Researcher: Which surface does this nanobody cover on the Sedlin N-terminal conserved region-containing protein from Hexamita inflata?

The target sequence is MSAQVAILSKYETFIFSAQYNNKGQPETIDPMSQLFFYSLLDEIYIKINKQKTEEVSDYLLLNFAQNNGQKIHCYLTFSQNIMFLSISEDISVSDDLIRQFFFNFHKIYSIELLNPFYRDGAPVASEALLSDVSGIIMPIVGK

The starting nanobody is DVQLVESGGGLVQPGGSLRLSCAASESLDSFRTVAWYRQGPGEQRELVAVIVRETKTIYADSVKGRFTISRDNAKNMVYLLMSNLRPEDTAVYYCNRGVSKPWGQGTQVTVSS

Modelled complex:
Amino acid sequence: MSAQVAILSKYETFIFSAQYNNKGQPETIDPMSQLFFYSLLDEIYIKINKQKTEEVSDYLLLNFAQNNGQKIHCYLTFSQNIMFLSISEDISVSDDLIRQFFFNFHKIYSIELLNPFYRDGAPVASEALLSDVSGIIMPIVGK
Amino acid sequence: DVQLVESGGGLVQPGGSLRLSCAASESLDSFRTVAWYRQGPGEQRELVAVIVRETKTIYADSVKGRFTISRDNAKNMVYLLMSNLRPEDTAVYYCNRGVSKPWGQGTQVTVSS
Repeated sequence: MSAQVAILSKYETFIFSAQYNNKGQPETIDPMSQLFFYSLLDEIYIKINKQKTEEVSDYLLLNFAQNNGQKIHCYLTFSQNIMFLSISEDISVSDDLIRQFFFNFHKIYSIELLNPFYRDGAPVASEALLSDVSGIIMPIVGK
Repeated sequence: DVQLVESGGGLVQPGGSLRLSCAASESLDSFRTVAWYRQGPGEQRELVAVIVRETKTIYADSVKGRFTISRDNAKNMVYLLMSNLRPEDTAVYYCNRGVSKPWGQGTQVTVSS
């Protein structure tokens, strides 16, 4: 397992969860992943509130936690959703690539919101979303 | 500096019950999450249960249906009620609100005949 990706809604329900191998292919999700991401919520809000005024870093936490050889990053969106990226520590990734991942991930997610049948906070179980995220995780895990 | 102190561990027979306590040095009203972890002999620390705000609870599959996490904001306490205990539940149990803060001493639970 090389990467985990998730979106936690402002209602504290998971909209999306996925796990990818080192080829960027989806694989079976570790059921403990959601439990771990929930355990980080207090730390996330404390760190965001304590950050100095820097435009990008006010909403982005890079490598703010570690679990089982994974480095954890997150992005708090303007709409108050939390996007998680967990990457194997064996993978060397620049901060710029992680920022680009969250930018692209937010764009992909925003397109899903254009679906007129989507209800705010509901899970998105879409092969298209899973495939689109595979495409943006490849530059990170395929090294 | 907020401190969380674990207590309530002990020796119990298989099938028995224990209630662990986690005392906070400050008001729990400011805590979004509290979690219980455990570490068995020679094992890595693992997440057992999380309570988010006052009522949302999530459990590891290994304890689901047997353990209950709860909180009492008036007493500044978080509890882990453990029922139908098994030898595999033997561990030092810890409570924490994240992973970046120092861990407490924990409380030992031993399930043995």

Modeller: Mainly a helical stretch with both hydrophobic and acidic side chains, plus neighbouring loop and strand residues. All structures and binding effects here are computed by structure prediction, not measured. Numbering is sequential along each chain, with no antibody scheme.

Researcher: Suppose the nanobody takes p.Val50Met. What happens to binding?

Modeller: Predicted binding falls sharply. Val50 in CDR2 rests against target Leu35, Tyr38 and Ser39, and with methionine the complex cannot be placed reliably. The longer chain probably overfills a snug space.

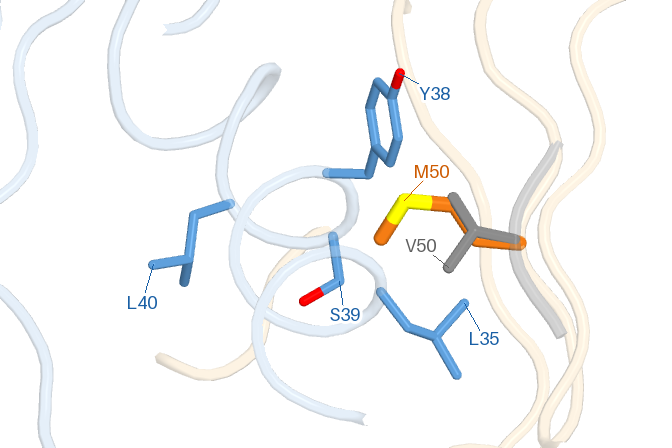
The p.Val50Met mutant overlaid on the earlier pose near target Leu35, Tyr38 and Ser39, with the old side chain gray, the new one orange and target residues blue. Throughout, dashed lines are the polar contacts of just the one model drawn; only those that persist from model to model count as bonds in the text.

Researcher: Give me a call on p.Thr33Ser + p.Ile58Leu: keep, cut or indifferent?

Modeller: Keep; predicted binding improves, making this the working design. In CDR1, Thr33's packing against target Leu41 gives way to a serine hydrogen bond with the target's Tyr38 backbone. Leu58 in CDR2 touches target Leu35 and Tyr38, as isoleucine does, and binder Tyr37 gains a hydrogen bond to target Ser39. The new bonds may help, but neither substitution can be credited alone.

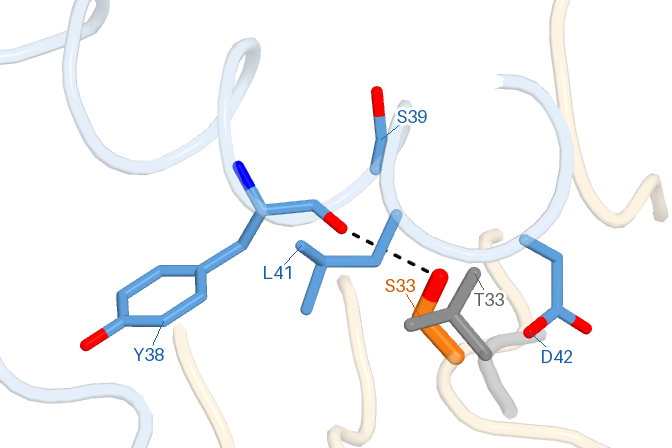
The p.Thr33Ser site with target Tyr38, Ser39, Leu41 and Asp42.

Researcher: Verdict on p.Arg53Trp + p.Ser100Arg?

Modeller: Strongly detrimental, by prediction. In CDR2, Arg53's salt bridge to target Glu12 becomes a neutral hydrogen bond. In CDR3, Ser100's hydrogen bonds to target Glu43 vanish, and arginine only grazes Glu43 and Ile46. Either loss could matter.

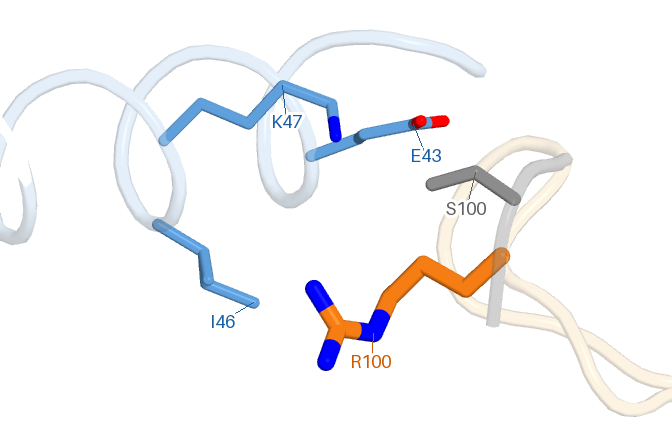
The p.Ser100Arg site with target Glu43, Ile46 and Lys47.

Researcher: Does the p.Val50Leu + p.Ser100His mutant lose affinity?

Modeller: Yes, it is predicted to lose a great deal. Leu50 keeps valine's partners, while His100 still bonds to target Glu43 and also reaches Phe64. However, binder Ser33 and Tyr37 lose their hydrogen bonds to the helix. Added bulk at either site may disturb the fit.

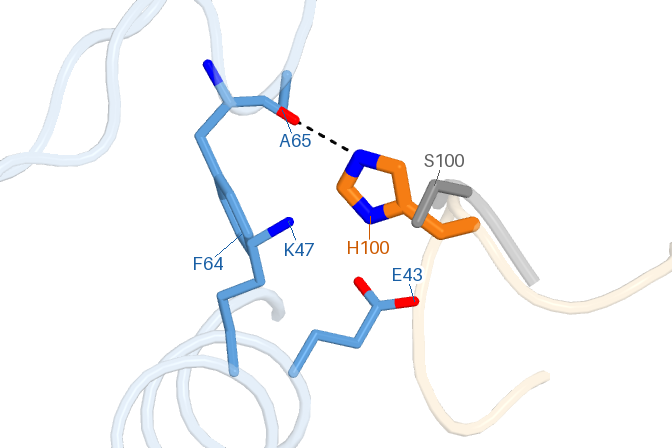
The p.Ser100His site with target Glu43, Phe64 and Ala65.

Researcher: What happens to binding with p.Leu58Gly?

Modeller: Predicted binding stays put, so Leu58 remains. Glycine gives up the packing against target Tyr38 and scarcely reaches Leu35, and binder Lys56 loses its hydrogen bond to Tyr38. Those contacts appear dispensable.

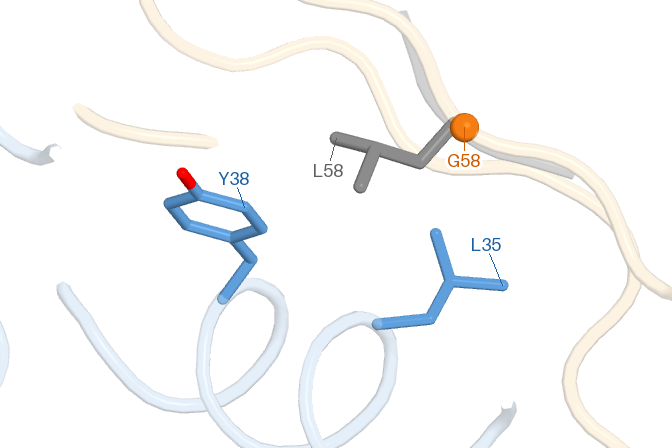
The p.Leu58Gly site with target Leu35 and Tyr38.

Researcher: Keep or cut p.Ser33Asp?

Modeller: Cut; modelled binding is much worse. Serine's bond to the target's Tyr38 backbone is replaced by bonds to the backbone of Leu41 and Asp42. This puts a carboxylate beside the target's own Asp42, and repulsion probably outweighs the new contacts.

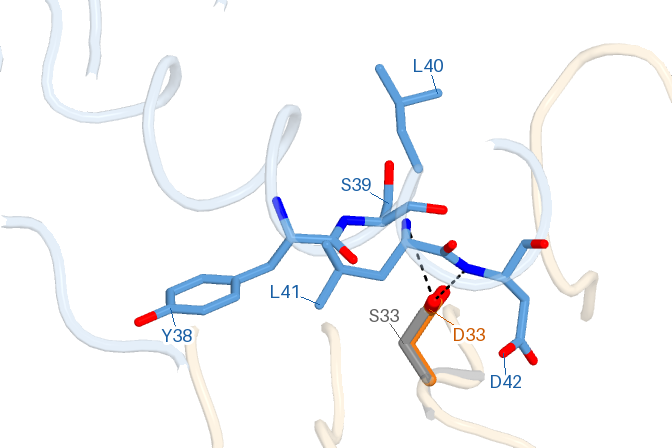
The p.Ser33Asp site with target Tyr38, Ser39, Leu41 and Asp42.

Researcher: And the verdict on p.Arg32Asn + p.Val50Gln?

Modeller: Severely detrimental in the prediction. In the working design, Arg32 in CDR1 lies against target Leu41 and Tyr45 and bonds through its backbone to Asp42. The mutant has no dependable pose. A longer, polar residue in Val50's largely hydrophobic niche is a plausible cause, though Asn32 may contribute.

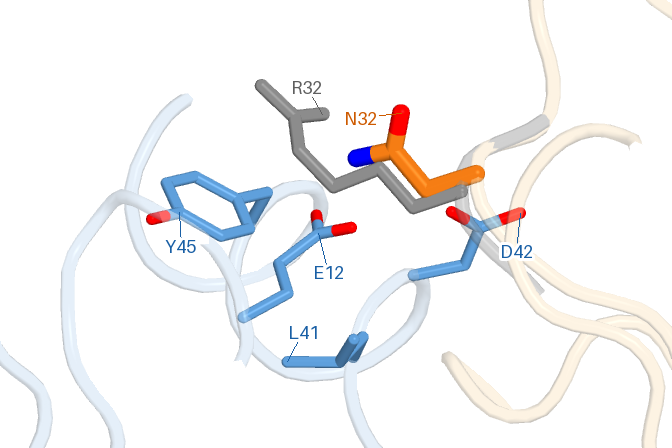
The p.Arg32Asn site, with the mutant overlaid on the earlier pose near target Leu41, Asp42 and Tyr45.

Researcher: Does p.Ser100Tyr cost affinity?

Modeller: Yes, the predicted loss is large. Serine bonds to target Glu43 through both backbone and hydroxyl, whereas tyrosine hardly contacts it. The ring probably cannot fit where the small side chain does.

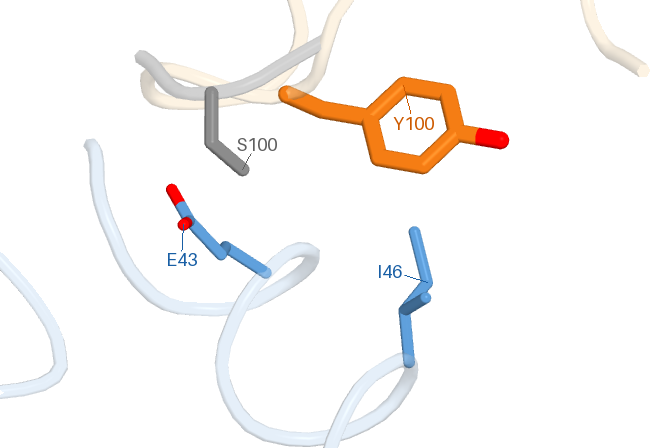
The p.Ser100Tyr site near target Glu43 and Ile46, with the old binder overlaid on the new pose.

Researcher: Suppose p.Phe31Trp goes in. How does binding respond?

Modeller: It is predicted to hold level, and Phe31 stays. Either ring at this CDR1 position only brushes target Asp42, so the larger one seems to add nothing.

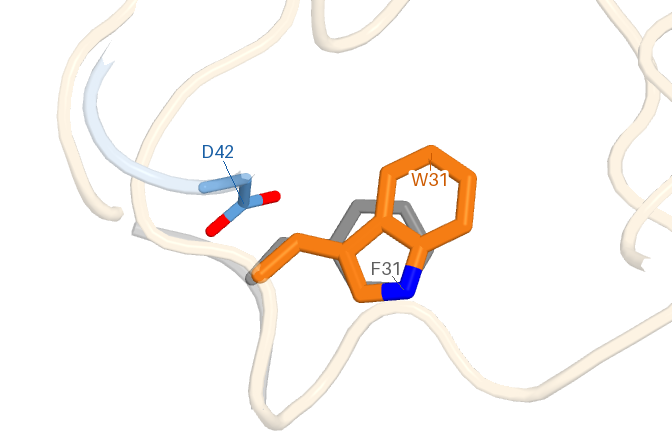
The p.Phe31Trp site with target Asp42.

Researcher: Your call on p.Val52His?

Modeller: Cut; predicted binding worsens greatly. Val52 in CDR2 nestles against target Glu12 and Tyr38. Histidine keeps both and adds a hydrogen bond to Glu12, but binder Val50 loses its packing with Tyr38, and binder Arg53 its packing with Glu12. The ring may be displacing its neighbours.

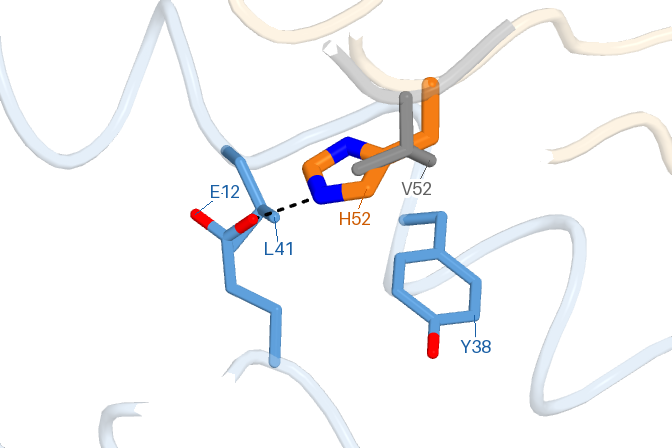
The p.Val52His site with target Glu12, Tyr38 and Leu41.

Researcher: Verdict on p.Val52Pro?

Modeller: Highly detrimental, as modelled. Proline retains target Tyr38 but not Glu12, which binder Glu54 now contacts. Binder Arg53 loses packing against Glu12, and binder Tyr37 and Val50 lose contacts with target Ser39. Proline's constrained backbone may reshape the loop, so both replacements suggest that valine helps position its neighbours.

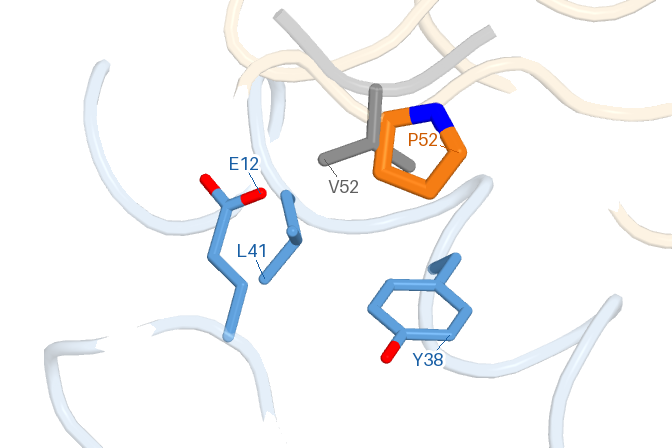
The p.Val52Pro site with target Glu12, Tyr38 and Leu41.

Researcher: Does p.Val50Met + p.Lys56Tyr lose affinity?

Modeller: Yes, heavily, according to the prediction. Lys56 in CDR2 normally lies along target Tyr38 and hydrogen-bonds to it and to the Glu12 backbone. The mutant has no trustworthy pose, but Met50 alone has that effect too, so this says little about Tyr56.

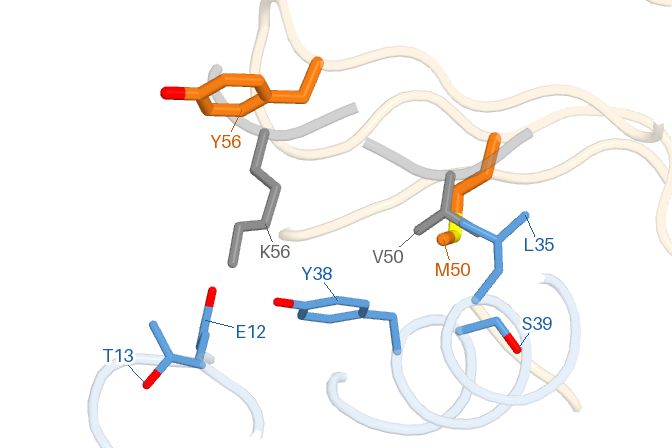
The p.Val50Met + p.Lys56Tyr sites with target Glu12, Leu35, Tyr38 and Ser39.

Researcher: What happens with p.Ser30Arg + p.Lys56His?

Modeller: Predicted binding drops steeply, again without a reliable pose. Ser30 in CDR1 only skims target Asp42, so I suspect the shorter histidine cannot make Lys56's bonds. An effect of Arg30 cannot be excluded.

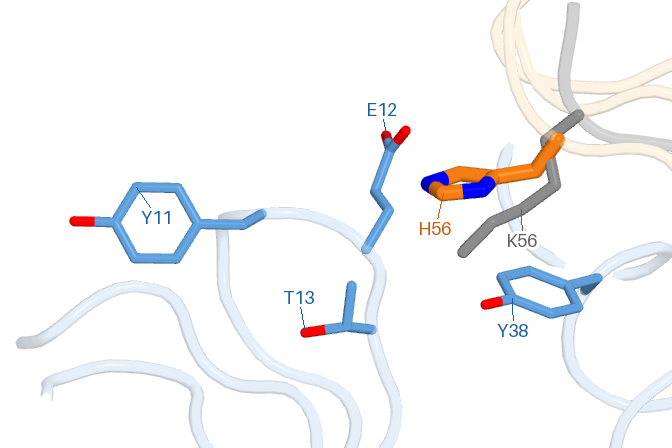
The p.Lys56His site with target Glu12, Thr13 and Tyr38.

Researcher: Keep, cut or indifferent on p.Val99Ile?

Modeller: Indifferent; computed binding is flat, and Val99 stays. This CDR3 residue trades packing against target Leu40 for Phe36, Ala65 and Gln66, while its backbone bond to Glu43 persists. Either branched hydrophobic side chain seems adequate.

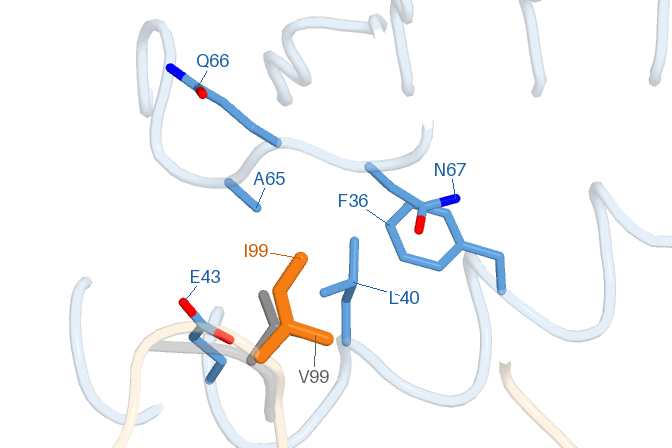
The p.Val99Ile site with target Phe36, Leu40, Glu43, Ala65 and Gln66.

Researcher: What is the verdict on p.Arg32Thr?

Modeller: Beneficial in the prediction, and it joins the working design. Threonine keeps arginine's contacts with target Leu41, Tyr45 and the backbone bond to Asp42, and also packs against Asp42. Binder Ser33 and Ser100 gain bonds to the target backbone at Asp42 and Phe64, respectively, although binder Val99 loses target Leu40. A compact residue may let the nanobody settle closer.

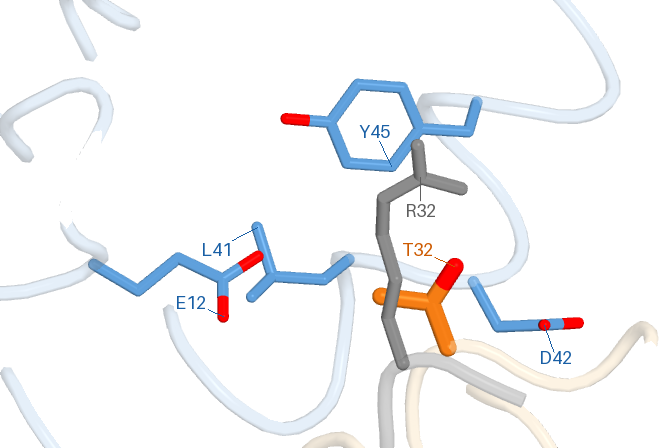
The p.Arg32Thr site with target Glu12, Leu41, Asp42 and Tyr45.

Researcher: Does p.Leu28Ile lose affinity?

Modeller: No, it gains predicted affinity and is carried forward. Neither residue at this CDR1 position makes lasting target contact, but binder Gly98 gains a backbone-to-backbone hydrogen bond with target Ser39. The effect may be indirect, through loop packing; the contacts do not show how.

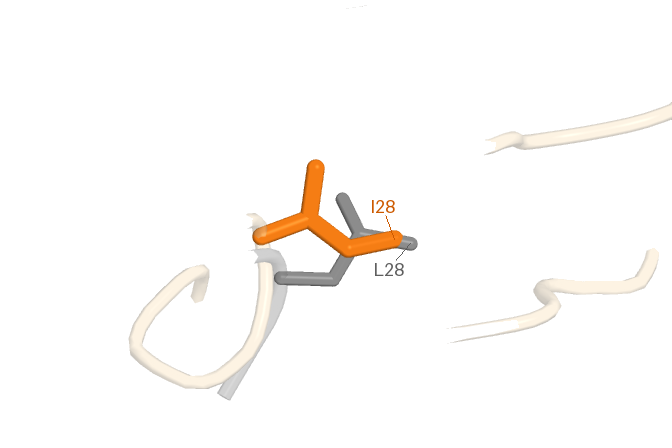
The p.Leu28Ile site, with no target residue close enough to draw.

Researcher: Suppose we add p.Phe31Tyr + p.Lys56Phe. What happens?

Modeller: Predicted binding decreases greatly. Tyr31 still only brushes target Asp42. Phe56 packs against target Tyr38 but cannot make lysine's hydrogen bonds, and binder Gly98 and Ser100 lose their bonds to target Ser39 and Phe64. Since position 31 tolerates tryptophan, losing lysine is the likelier cause, though it is never changed alone.

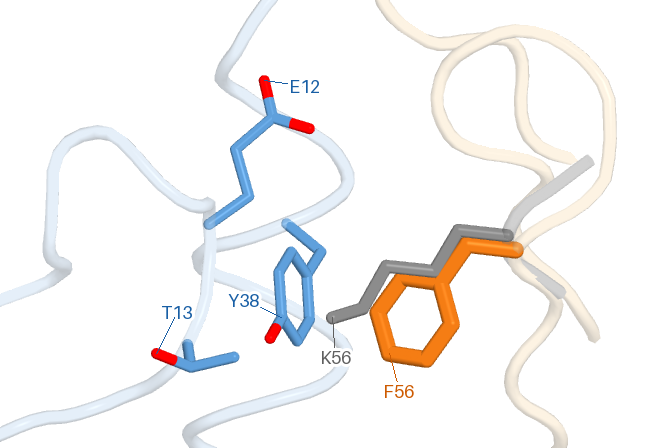
The p.Lys56Phe site with target Glu12, Thr13 and Tyr38.

Researcher: Which design comes out best overall?

Modeller: The one carrying p.Leu28Ile + p.Arg32Thr + p.Thr33Ser + p.Ile58Leu. It is predicted to bind far better than the starting nanobody, with a confidently modelled interface.

Its sequence is DVQLVESGGGLVQPGGSLRLSCAASESIDSFTSVAWYRQGPGEQRELVAVIVRETKTLYADSVKGRFTISRDNAKNMVYLLMSNLRPEDTAVYYCNRGVSKPWGQGTQVTVSS

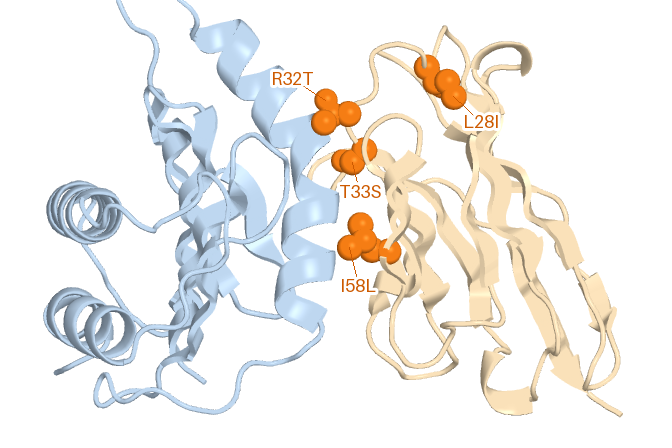
The final complex, with the target pale blue, the binder pale orange and side chains that differ from the start as orange spheres.

Researcher: What does this target want from a binder?

Modeller: The predictions favor compact side chains against the helix. Binder Val50 and Val52 fit against target Tyr38, with framework Leu47 covering Leu35 and Phe36. Binder Thr32 and Ser33 suit the stretch from target Tyr38 to Tyr45, while Ser100 and the backbone of a hydrophobic residue 99 bond to target Glu43.

The favored design also keeps binder Arg53 and Arg97 paired with target Glu12 and Asp42, and Lys56 reaching the Glu12 backbone, although their individual contributions are not isolated. Binder positions 31 and 58 look more forgiving, and Ile28 appears to help from outside the interface.

The predictions argue against extra bulk at binder positions 50, 52 and 100, proline at 52, a negative charge at 33 and, less certainly, a ring at 56. A new contact seems worth little here if it unsettles those around it.